# Substitutions in a nanobody against CDP-6-deoxy-delta-3,4-glucoseen reductase

The starting design is a nanobody (VHH) of 115 residues that has no well-defined position on its target in the model. The target is CDP-6-deoxy-delta-3,4-glucoseen reductase from Pseudomonadota, and the sequence used may represent a single domain.

Target: MNASVIALDRLLDERRVWKGQAQKTPSSSQPSGHSRLDASLPSGGWPEAALSEILLPRPGLGELQLLWPTLARLSQAGERLLLIAPPFLPYAPAWQLAGIDLHCLEIVHANEEDALWAAEQCLRSGSCGAVLCWPEHASDRALRRLQVAAETGQTLGFAYRPASAAHNPSPAALRLLLEGPAQVRVLKCRGGLAPARAIAL

Starting design: QVQLVESGGGLVQAGGSLRLSCAASGFTIRYTIMYWYRQAPGKEREWVAAILSGIGFTEYADSVKGRFTISRDNAKNTVYLQMNSLKPEDTAVYYCYVSLRGSYWGQGTQVTVSA

Predicted starting complex, target first:
């Protein structure tokens, strides 16, 4: 990614924050499938063509189930789903029971640096419905690349990161913190004020 | 056990072409990123090309763009590097590489491009 792309992304973000004005956020065509979460987000669903971060203190807090409705919807529409370097072996029956068409599911195994490259390529291509990655140690620059790639390819990006990442700013359009099973806090949402209270899914 | 075996190297005149193959065993390339690297005498090993084997997206080092093409045949579990318009500076040992839980390299195949 060249410097002109990075500079433009930074300028757009700074202009939005600097203005400080409330704007009506267009409705998203990408519902999360969790009615309370969708009602709490400015766009009523996942931000379009953007990166959303899902932060969690440990695996097993429903982080995959958070995305089940989205992944089911996309795969049933024939959209490709990419899992980039997942830290687990997907258990196929669970995904099928969630309504996900496994023919649409592709997995890429790689180390963290190569996984970031792969995620960027898949997002930028515009050939995928969603790209899921687990960038545990991603720099701000790497996350900006993913956000820009999602915008370019008009693709949903999901980055699972440790809860400690909440201590640092992020270019992602949405940041969610899993506080427990079926309990999510919105840390950042583009286009509106983050809800003060955690949301029961 | 992960193994990568390169073949197809040789001596070729400048402007010529060669096709390298990398046969993989012990894993399925479809679910990985496959790479070609090269190492010229007295130089550090450098990246040449990459392919997301399942999807087919590719990327190349600037020095080879437009001349080299990486491809794969998932059914044969094999990755290829088509090298066209070869130059003497392409002379190197070419290595196939995959990053999984560890780093796995092939033994390499020599490509020599004479003026």
């Amino acid at each position: 990614m060249n410097a002109s792309v990075i500079a433009l992304d930074r300028l757009l973000d700074e202009r939005r924050v600097w203005k400080g004005q409330a704007q009506k956020t267009p409705s998203s065509s990408q519902p999360s499938g969790h009615s309370r979460l969708d009602a709490s987000l400015p766009s009523g669903g996942w931000p379009e063509a953007a990166l959303s971060e899902i932060l969690l203190p440990r695996p097993g807090l429903g982080e995959l189930q958070l995305l089940w409705p989205t992944l089911a919807r996309l795969s049933q529409a024939g959209e490709r789903l990419l899992l980039i370097a997942p830290p687990f072996l997907p258990y196929a029956p669970a995904w099928q029971l969630a309504g996900i068409d496994l023919h649409c599911l592709e997995i890429v195994h790689a180390n963290e640096e190569d996984a970031l490259w792969a995620a960027e390529q898949c997002l930028r291509s515009g050939s995928c419905g969603a790209v899921l990655c687990w960038p545990e140690h991603a720099s701000d620059r790497a996350l900006r690349r993913l956000q820009v790639a999602a915008e370019t390819g008009q693709t949903l990006g999901f980055a699972y990161r440790p809860a400690s990442a909440a201590h640092n700013p992020s270019p992602a359009a949405l940041r969610l913190l899993l506080e427990g099973p079926a309990q999510v806090r919105v840390l950042k949402c583009r286009g509106g004020l983050a809800p003060a209270r955690a949301i029961a899914l | 056990q992960v193994q990568l075996v390169e073949s197809g190297g040789g001596l070729v005149q400048a402007g010529g072409s060669l096709r390298l193959s990398c046969a993989a065993s012990g894993f399925t390339i479809r679910y990985t990123i496959m790479y070609w690297y090269r190492q010229a005498p007295g130089k550090e090993r450098e990246w040449v090309a990459a392919i997301l084997s399942g999807i087919g997206f590719t990327e190349y080092a600037d020095s080879v763009k437009g001349r080299f093409t990486i491809s794969r045949d998932n059914a044969k579990n094999t990755v290829y590097l088509q090298m066209n318009s070869l130059k003497p500076e392409d002379t190197a040992v070419y290595y196939c590489y995959v990053s999984l839980r560890g780093s796995y390299w092939g033994q390499g195949t020599q490509v020599t491009v004479s003026a």

All structures and outcomes come from computation, and none has been measured experimentally. Residues are numbered sequentially along each chain, without an antibody numbering scheme. Each variant is made from, and compared with, the best design up to that point, called the template.

## I33V

This substitution removes one methyl group from Ile33 in the binder's CDR1, a residue with no assignable contacts in the starting design. The variant ranks lower, and the starting design remains the template. Its position on the target is still uncertain, so no contact explains the difference.

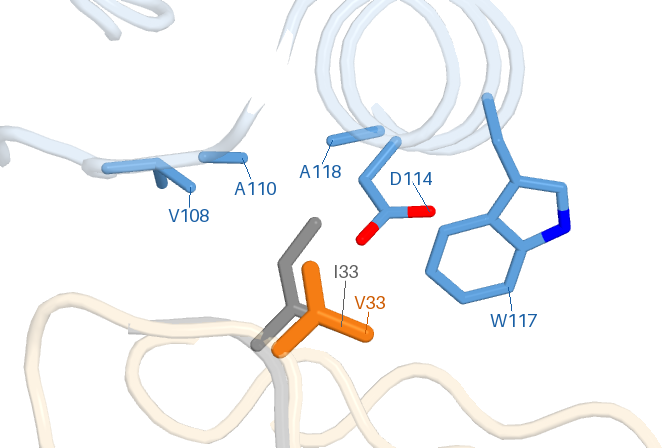
I33V near target Val108, Asp114 and Trp117, with the old side chain in gray, the new one in orange and target residues in blue. Only one of the repeated predictions is pictured each time, with dashes for its possible hydrogen bonds; a bond that most other predictions lack is treated as absent in the text.

## E59H

Histidine replaces the acidic Glu59 in CDR2, whose partners on the target are likewise undefined. The ranking is essentially unchanged, and the substitution is not kept. With neither design reliably placed, the comparison says little about what this position needs.

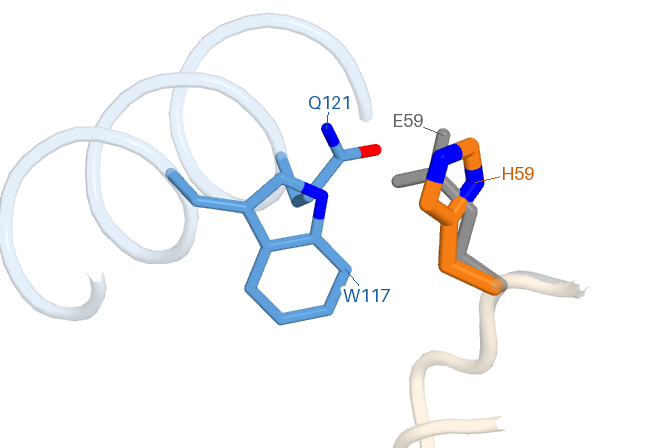
E59H with target Trp117 and Gln121.

## F57I

Phe57 in CDR2, also without established contacts, gives way to the smaller, branched isoleucine. The modelled interface improves, and this variant becomes the template. The nanobody now adopts a credible pose, with Ile57 resting against Gln121, Cys122 and Ser125 on a target helix. A compact aliphatic group probably fits this surface more easily than a broad, rigid ring.

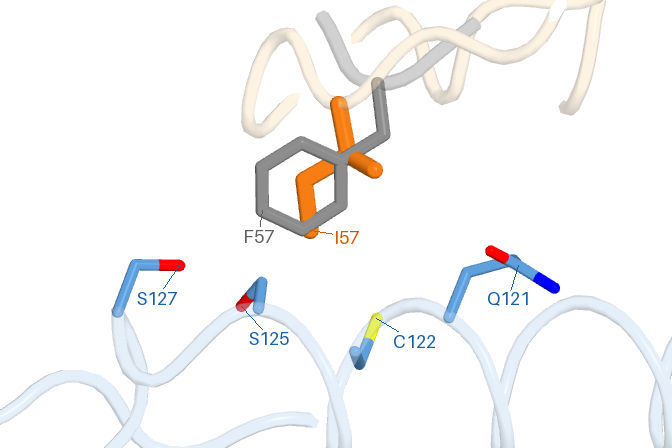
F57I with target Gln121, Cys122 and Ser125.

## I57P

Proline is placed at the same position, where Ile57 lies against target Gln121, Cys122 and Ser125. The result is a large predicted loss, and isoleucine stays. The pose becomes uncertain again. Proline restricts the backbone, lacks an amide hydrogen and projects less far than isoleucine, so it may both distort CDR2 and fall short of the helix.

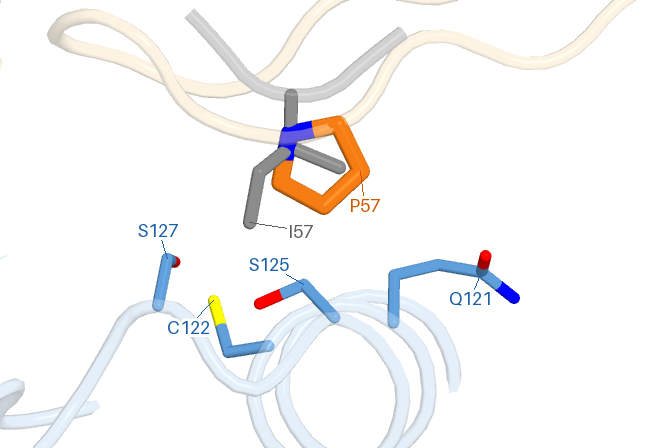
I57P beside Gln121, Cys122 and Ser125 of the target.

## I33L

In the template, Ile33 of CDR1 contacts Val108 on a target strand and Asp114, Trp117 and Ala118 on the helix. This variant exchanges it for its isomer leucine. It is predicted to bind much worse and is discarded. No dependable pose remains. Since leucine moves the branch point and the earlier valine shortens the side chain, the position seems to need both the shape and the length of isoleucine, although the valine evidence comes from poorly placed designs.

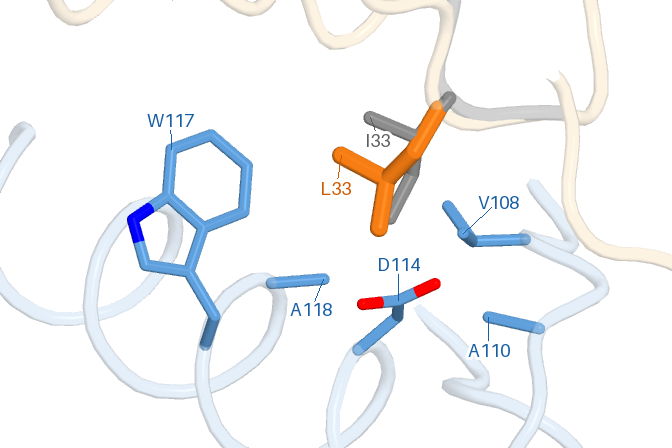
I33L with target Val108, Asp114, Trp117 and Ala118.

## I55H

Ile55 in CDR2, which packs against target Arg80 and Leu82, is changed to histidine. The modelled interface deteriorates, so the template stands. His55 keeps both contacts and adds hydrogen bonds to target Arg80 and Ser127. Elsewhere, however, binder Arg30 loses its salt bridge to target Glu106, and Ile57 leaves target Ser125. Accommodating the ring appears to shift the binder at a cost that the new hydrogen bonds do not repay.

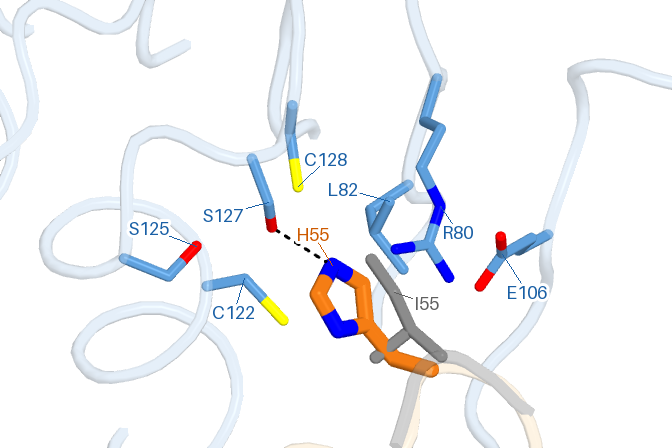
I55H with target Arg80, Leu82, Glu106 and Ser127.

## L52Y

Tyrosine replaces Leu52, a CDR2 residue that sits on Trp117 and Ala118 of the target helix. The variant ranks far lower and is dropped. The model no longer places the nanobody with confidence. Alanine's small side chain allows a close approach to the helix, and the longer, polar-tipped tyrosine probably does not fit the space that leucine fills.

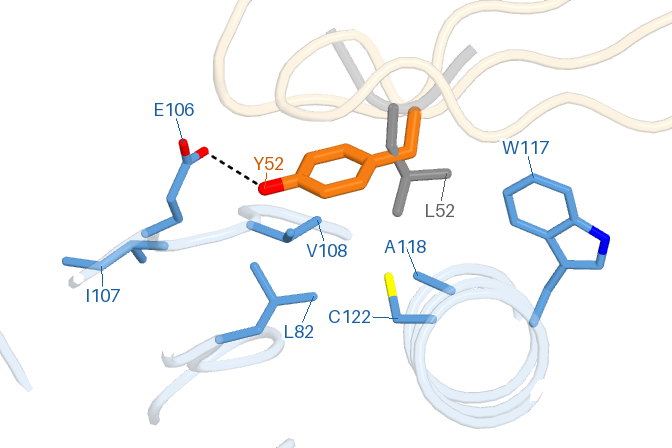
L52Y with target Val108, Trp117 and Ala118.

## I55Y

Ile55, still against target Arg80 and Leu82, is next exchanged for tyrosine. This brings a predicted loss, and the template is unchanged. The variant has no reliable pose from which to read contacts. Together with histidine, it suggests that a flat ring is a poor substitute for a branched aliphatic group here.

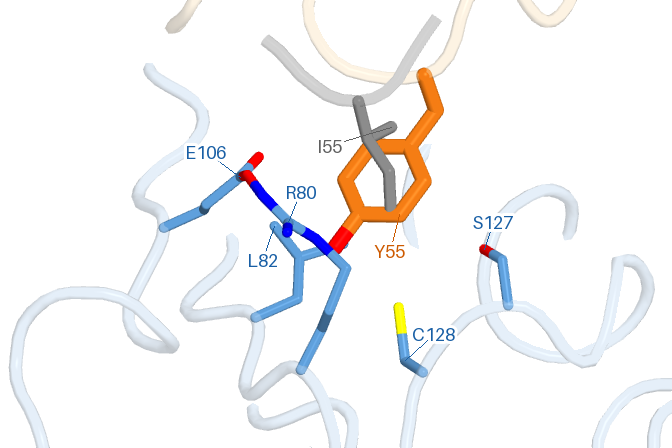
I55Y with target Arg80, Leu82 and Ser127.

## I55W

Tryptophan, the largest side chain, takes the place of Ile55 next to target Arg80 and Leu82. The modelled interface deteriorates sharply, and Ile55 is retained. The placement is again unresolved. Every ring tried at this position ranks below isoleucine, and the largest costs the most, which is consistent with limited room.

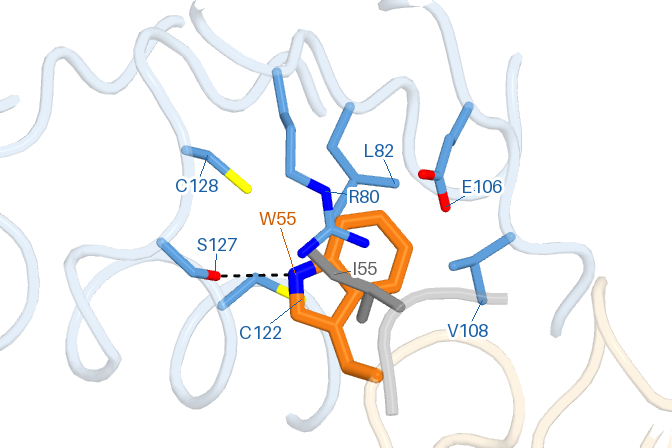
I55W with target Arg80, Leu82 and Cys128.

## Y31Q

Tyr31 in CDR1 forms a backbone-to-backbone hydrogen bond with His109, in a target loop. It is replaced by glutamine. The variant is predicted to bind better and becomes the template. Gln31 preserves the hydrogen bond, which needs no particular side chain, and also packs against His109, while binder Leu52 gains contact with target Val108. The slimmer, more flexible side chain may let the binder settle closer to this stretch of the target.

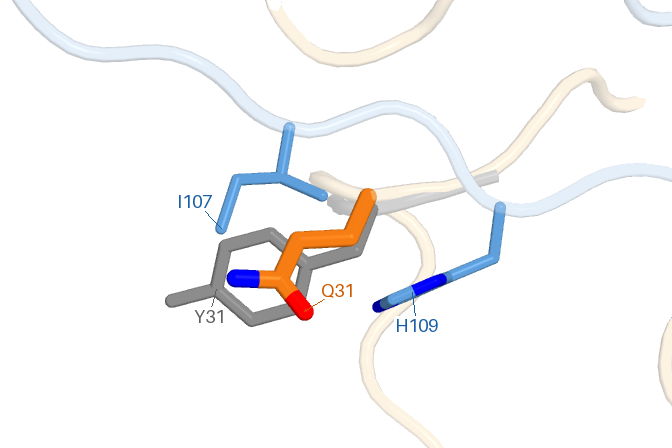
Y31Q with target Ile107 and His109.

## G54V

Valine adds a side chain at Gly54 in CDR2, which only grazes target Glu106. A large predicted gain follows, and the substitution is carried forward. Val54 packs against the target's strand residues Leu82, Glu106 and Val108, and its backbone forms a hydrogen bond to target Arg80.

Some contacts are given up: binder Ile33 leaves target Val108, binder Ala50 leaves target Trp117, and binder Ile55 leaves target Arg80. Covering a largely nonpolar patch that glycine cannot fill apparently outweighs these changes, and valine may also steady the loop.

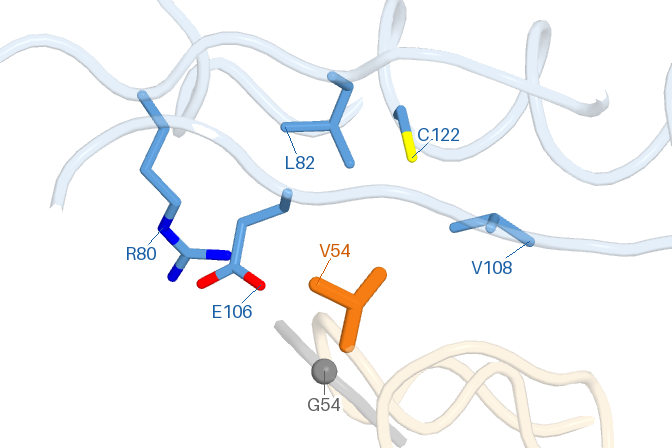
G54V with target Arg80, Leu82, Glu106 and Val108.

## S99Y

Ser99 in CDR3, hydrogen-bonded to Asn111 in a target loop, is changed to tyrosine. This variant ranks higher and takes over as the template. The hydrogen bond is replaced by packing against target Ala110 and Asn111. In addition, binder Tyr35 now packs on target Asp114, and binder Leu100 on target His109. The broader contact is probably worth more than a small polar interaction that water could also supply.

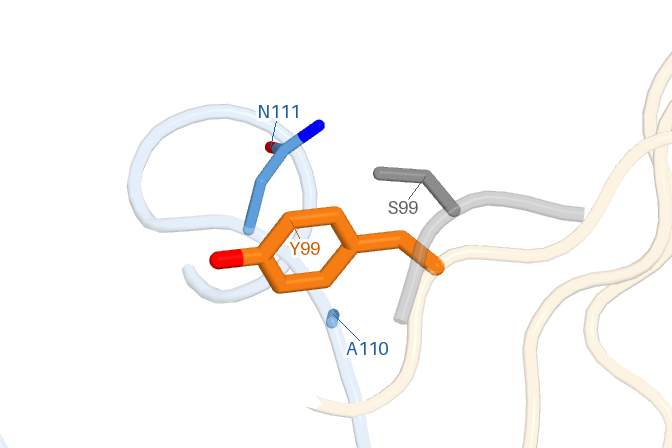
S99Y with target Ala110 and Asn111.

## T32L

Leucine replaces Thr32 of CDR1, which makes only slight contact with target His109. The variant is predicted to bind much worse, and threonine stays. Leu32 does pack against His109, but binder Leu100 loses its own contact with that residue. The larger side chain may displace CDR3 or disturb CDR1, although this exchange of contacts does not by itself explain so large an effect.

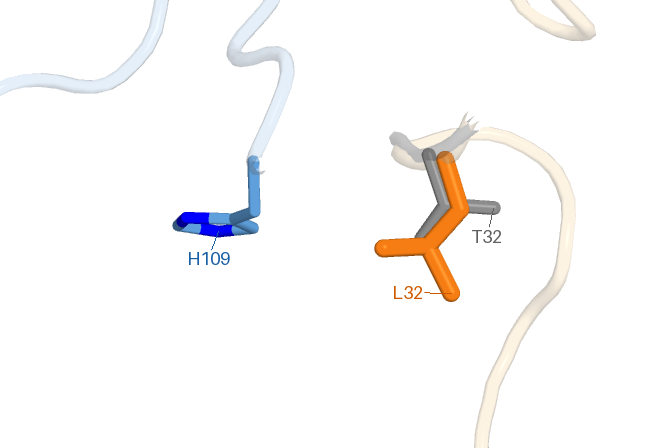
T32L with target His109.

## V54G

This variant returns position 54 to glycine, removing the valine that contacts target Leu82, Glu106 and Val108 and bonds through its backbone to target Arg80. It ranks far below the template, which keeps Val54. Gly54 merely brushes Arg80, and binder Ile55 loses a contact it has acquired with target Gln121. The reversal supports the importance of filling this site, now with Tyr99 also present.

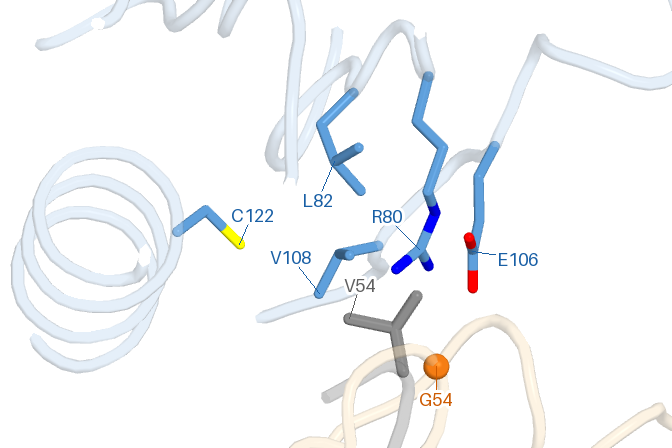
V54G with target Arg80, Leu82, Glu106 and Val108.

## L52E

Glutamate replaces Leu52, which in the current template contacts target Val108, Trp117 and Ala118. The predicted loss is large, and leucine is kept. Glu52 still touches Val108 and Trp117 but exchanges Ala118 for target Cys122, and binder Ile57 gains contact with Trp117. Meanwhile, binder Val54 loses its hydrogen bond to target Arg80, and binder Ile55 leaves target Gln121. Burying a carboxylate among nonpolar groups is probably costly. Taken with the tyrosine result, this points to a medium-sized, nonpolar side chain at position 52.

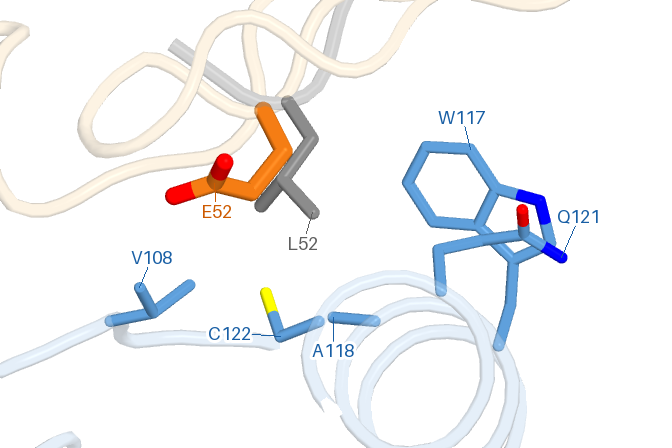
L52E with target Val108, Trp117, Ala118 and Cys122.

## E59F

Glu59 in CDR2, now lying against target Trp117, is changed to phenylalanine. The modelled interface deteriorates, and the substitution is not adopted. Phe59 hardly reaches Trp117, so the ring provides no useful aromatic stacking. Glutamate's flexible chain may meet the indole more easily. The earlier neutral result with histidine, obtained without a defined pose, leaves open whether the charge matters.

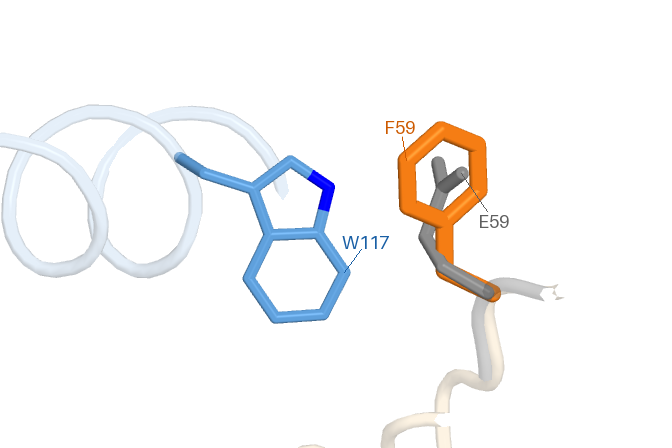
E59F with target Trp117.

## The final design

The best design overall carries F57I, Y31Q, G54V and S99Y. It ranks far higher than the starting design, and its interface is predicted with confidence.

Final design: QVQLVESGGGLVQAGGSLRLSCAASGFTIRQTIMYWYRQAPGKEREWVAAILSVIGITEYADSVKGRFTISRDNAKNTVYLQMNSLKPEDTAVYYCYVYLRGSYWGQGTQVTVSA

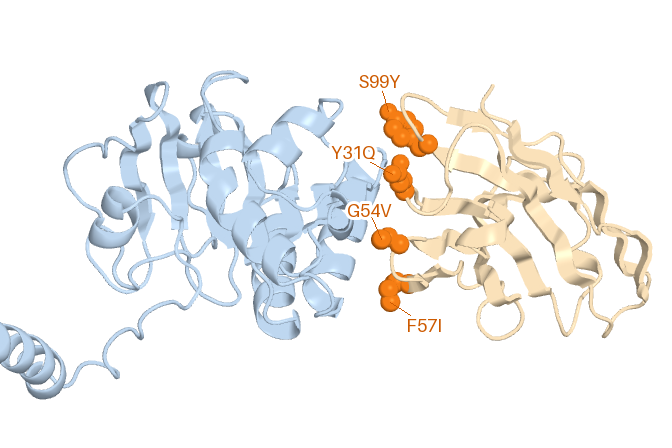
The final complex, with the target in pale blue, the binder in pale orange and the side chains that differ from the start as orange spheres.

## What the predictions favor on this target

The predictions favor compact aliphatic side chains across the target's helix and neighboring strands. Binder Val54 covers target Leu82, Glu106 and Val108 and makes a backbone hydrogen bond to Arg80. Binder Leu52 spans target Val108, Trp117 and Ala118, and binder Ile33 meets target Asp114 and Trp117. Further along the helix, binder Ile55 contacts Gln121 and Cys122, and binder Ile57 contacts Gln121.

Around this core, a wider range of chemistry fits. Binder Gln31 packs on target Ile107 and pairs its backbone with His109, binder Tyr99 covers target Ala110 and Asn111, and binder Glu59 rests on target Trp117. Other modelled contacts are untested by substitution: binder Leu100 packs on target His109, binder Tyr35 hydrogen-bonds to target Asp114, and binder Arg30 forms a salt bridge with target Glu106 while lying close to the like charge of Arg80.

On the binder, the predictions disfavor aromatic rings at 52 and 55, phenylalanine at 57 and 59, an acid at 52, glycine at 54, proline at 57, leucine at 32, and leucine or valine at 33. Added bulk helps at 54 and 99, where small residues leave target surface uncovered, while the aliphatic residues already packed against the target are best kept as they are.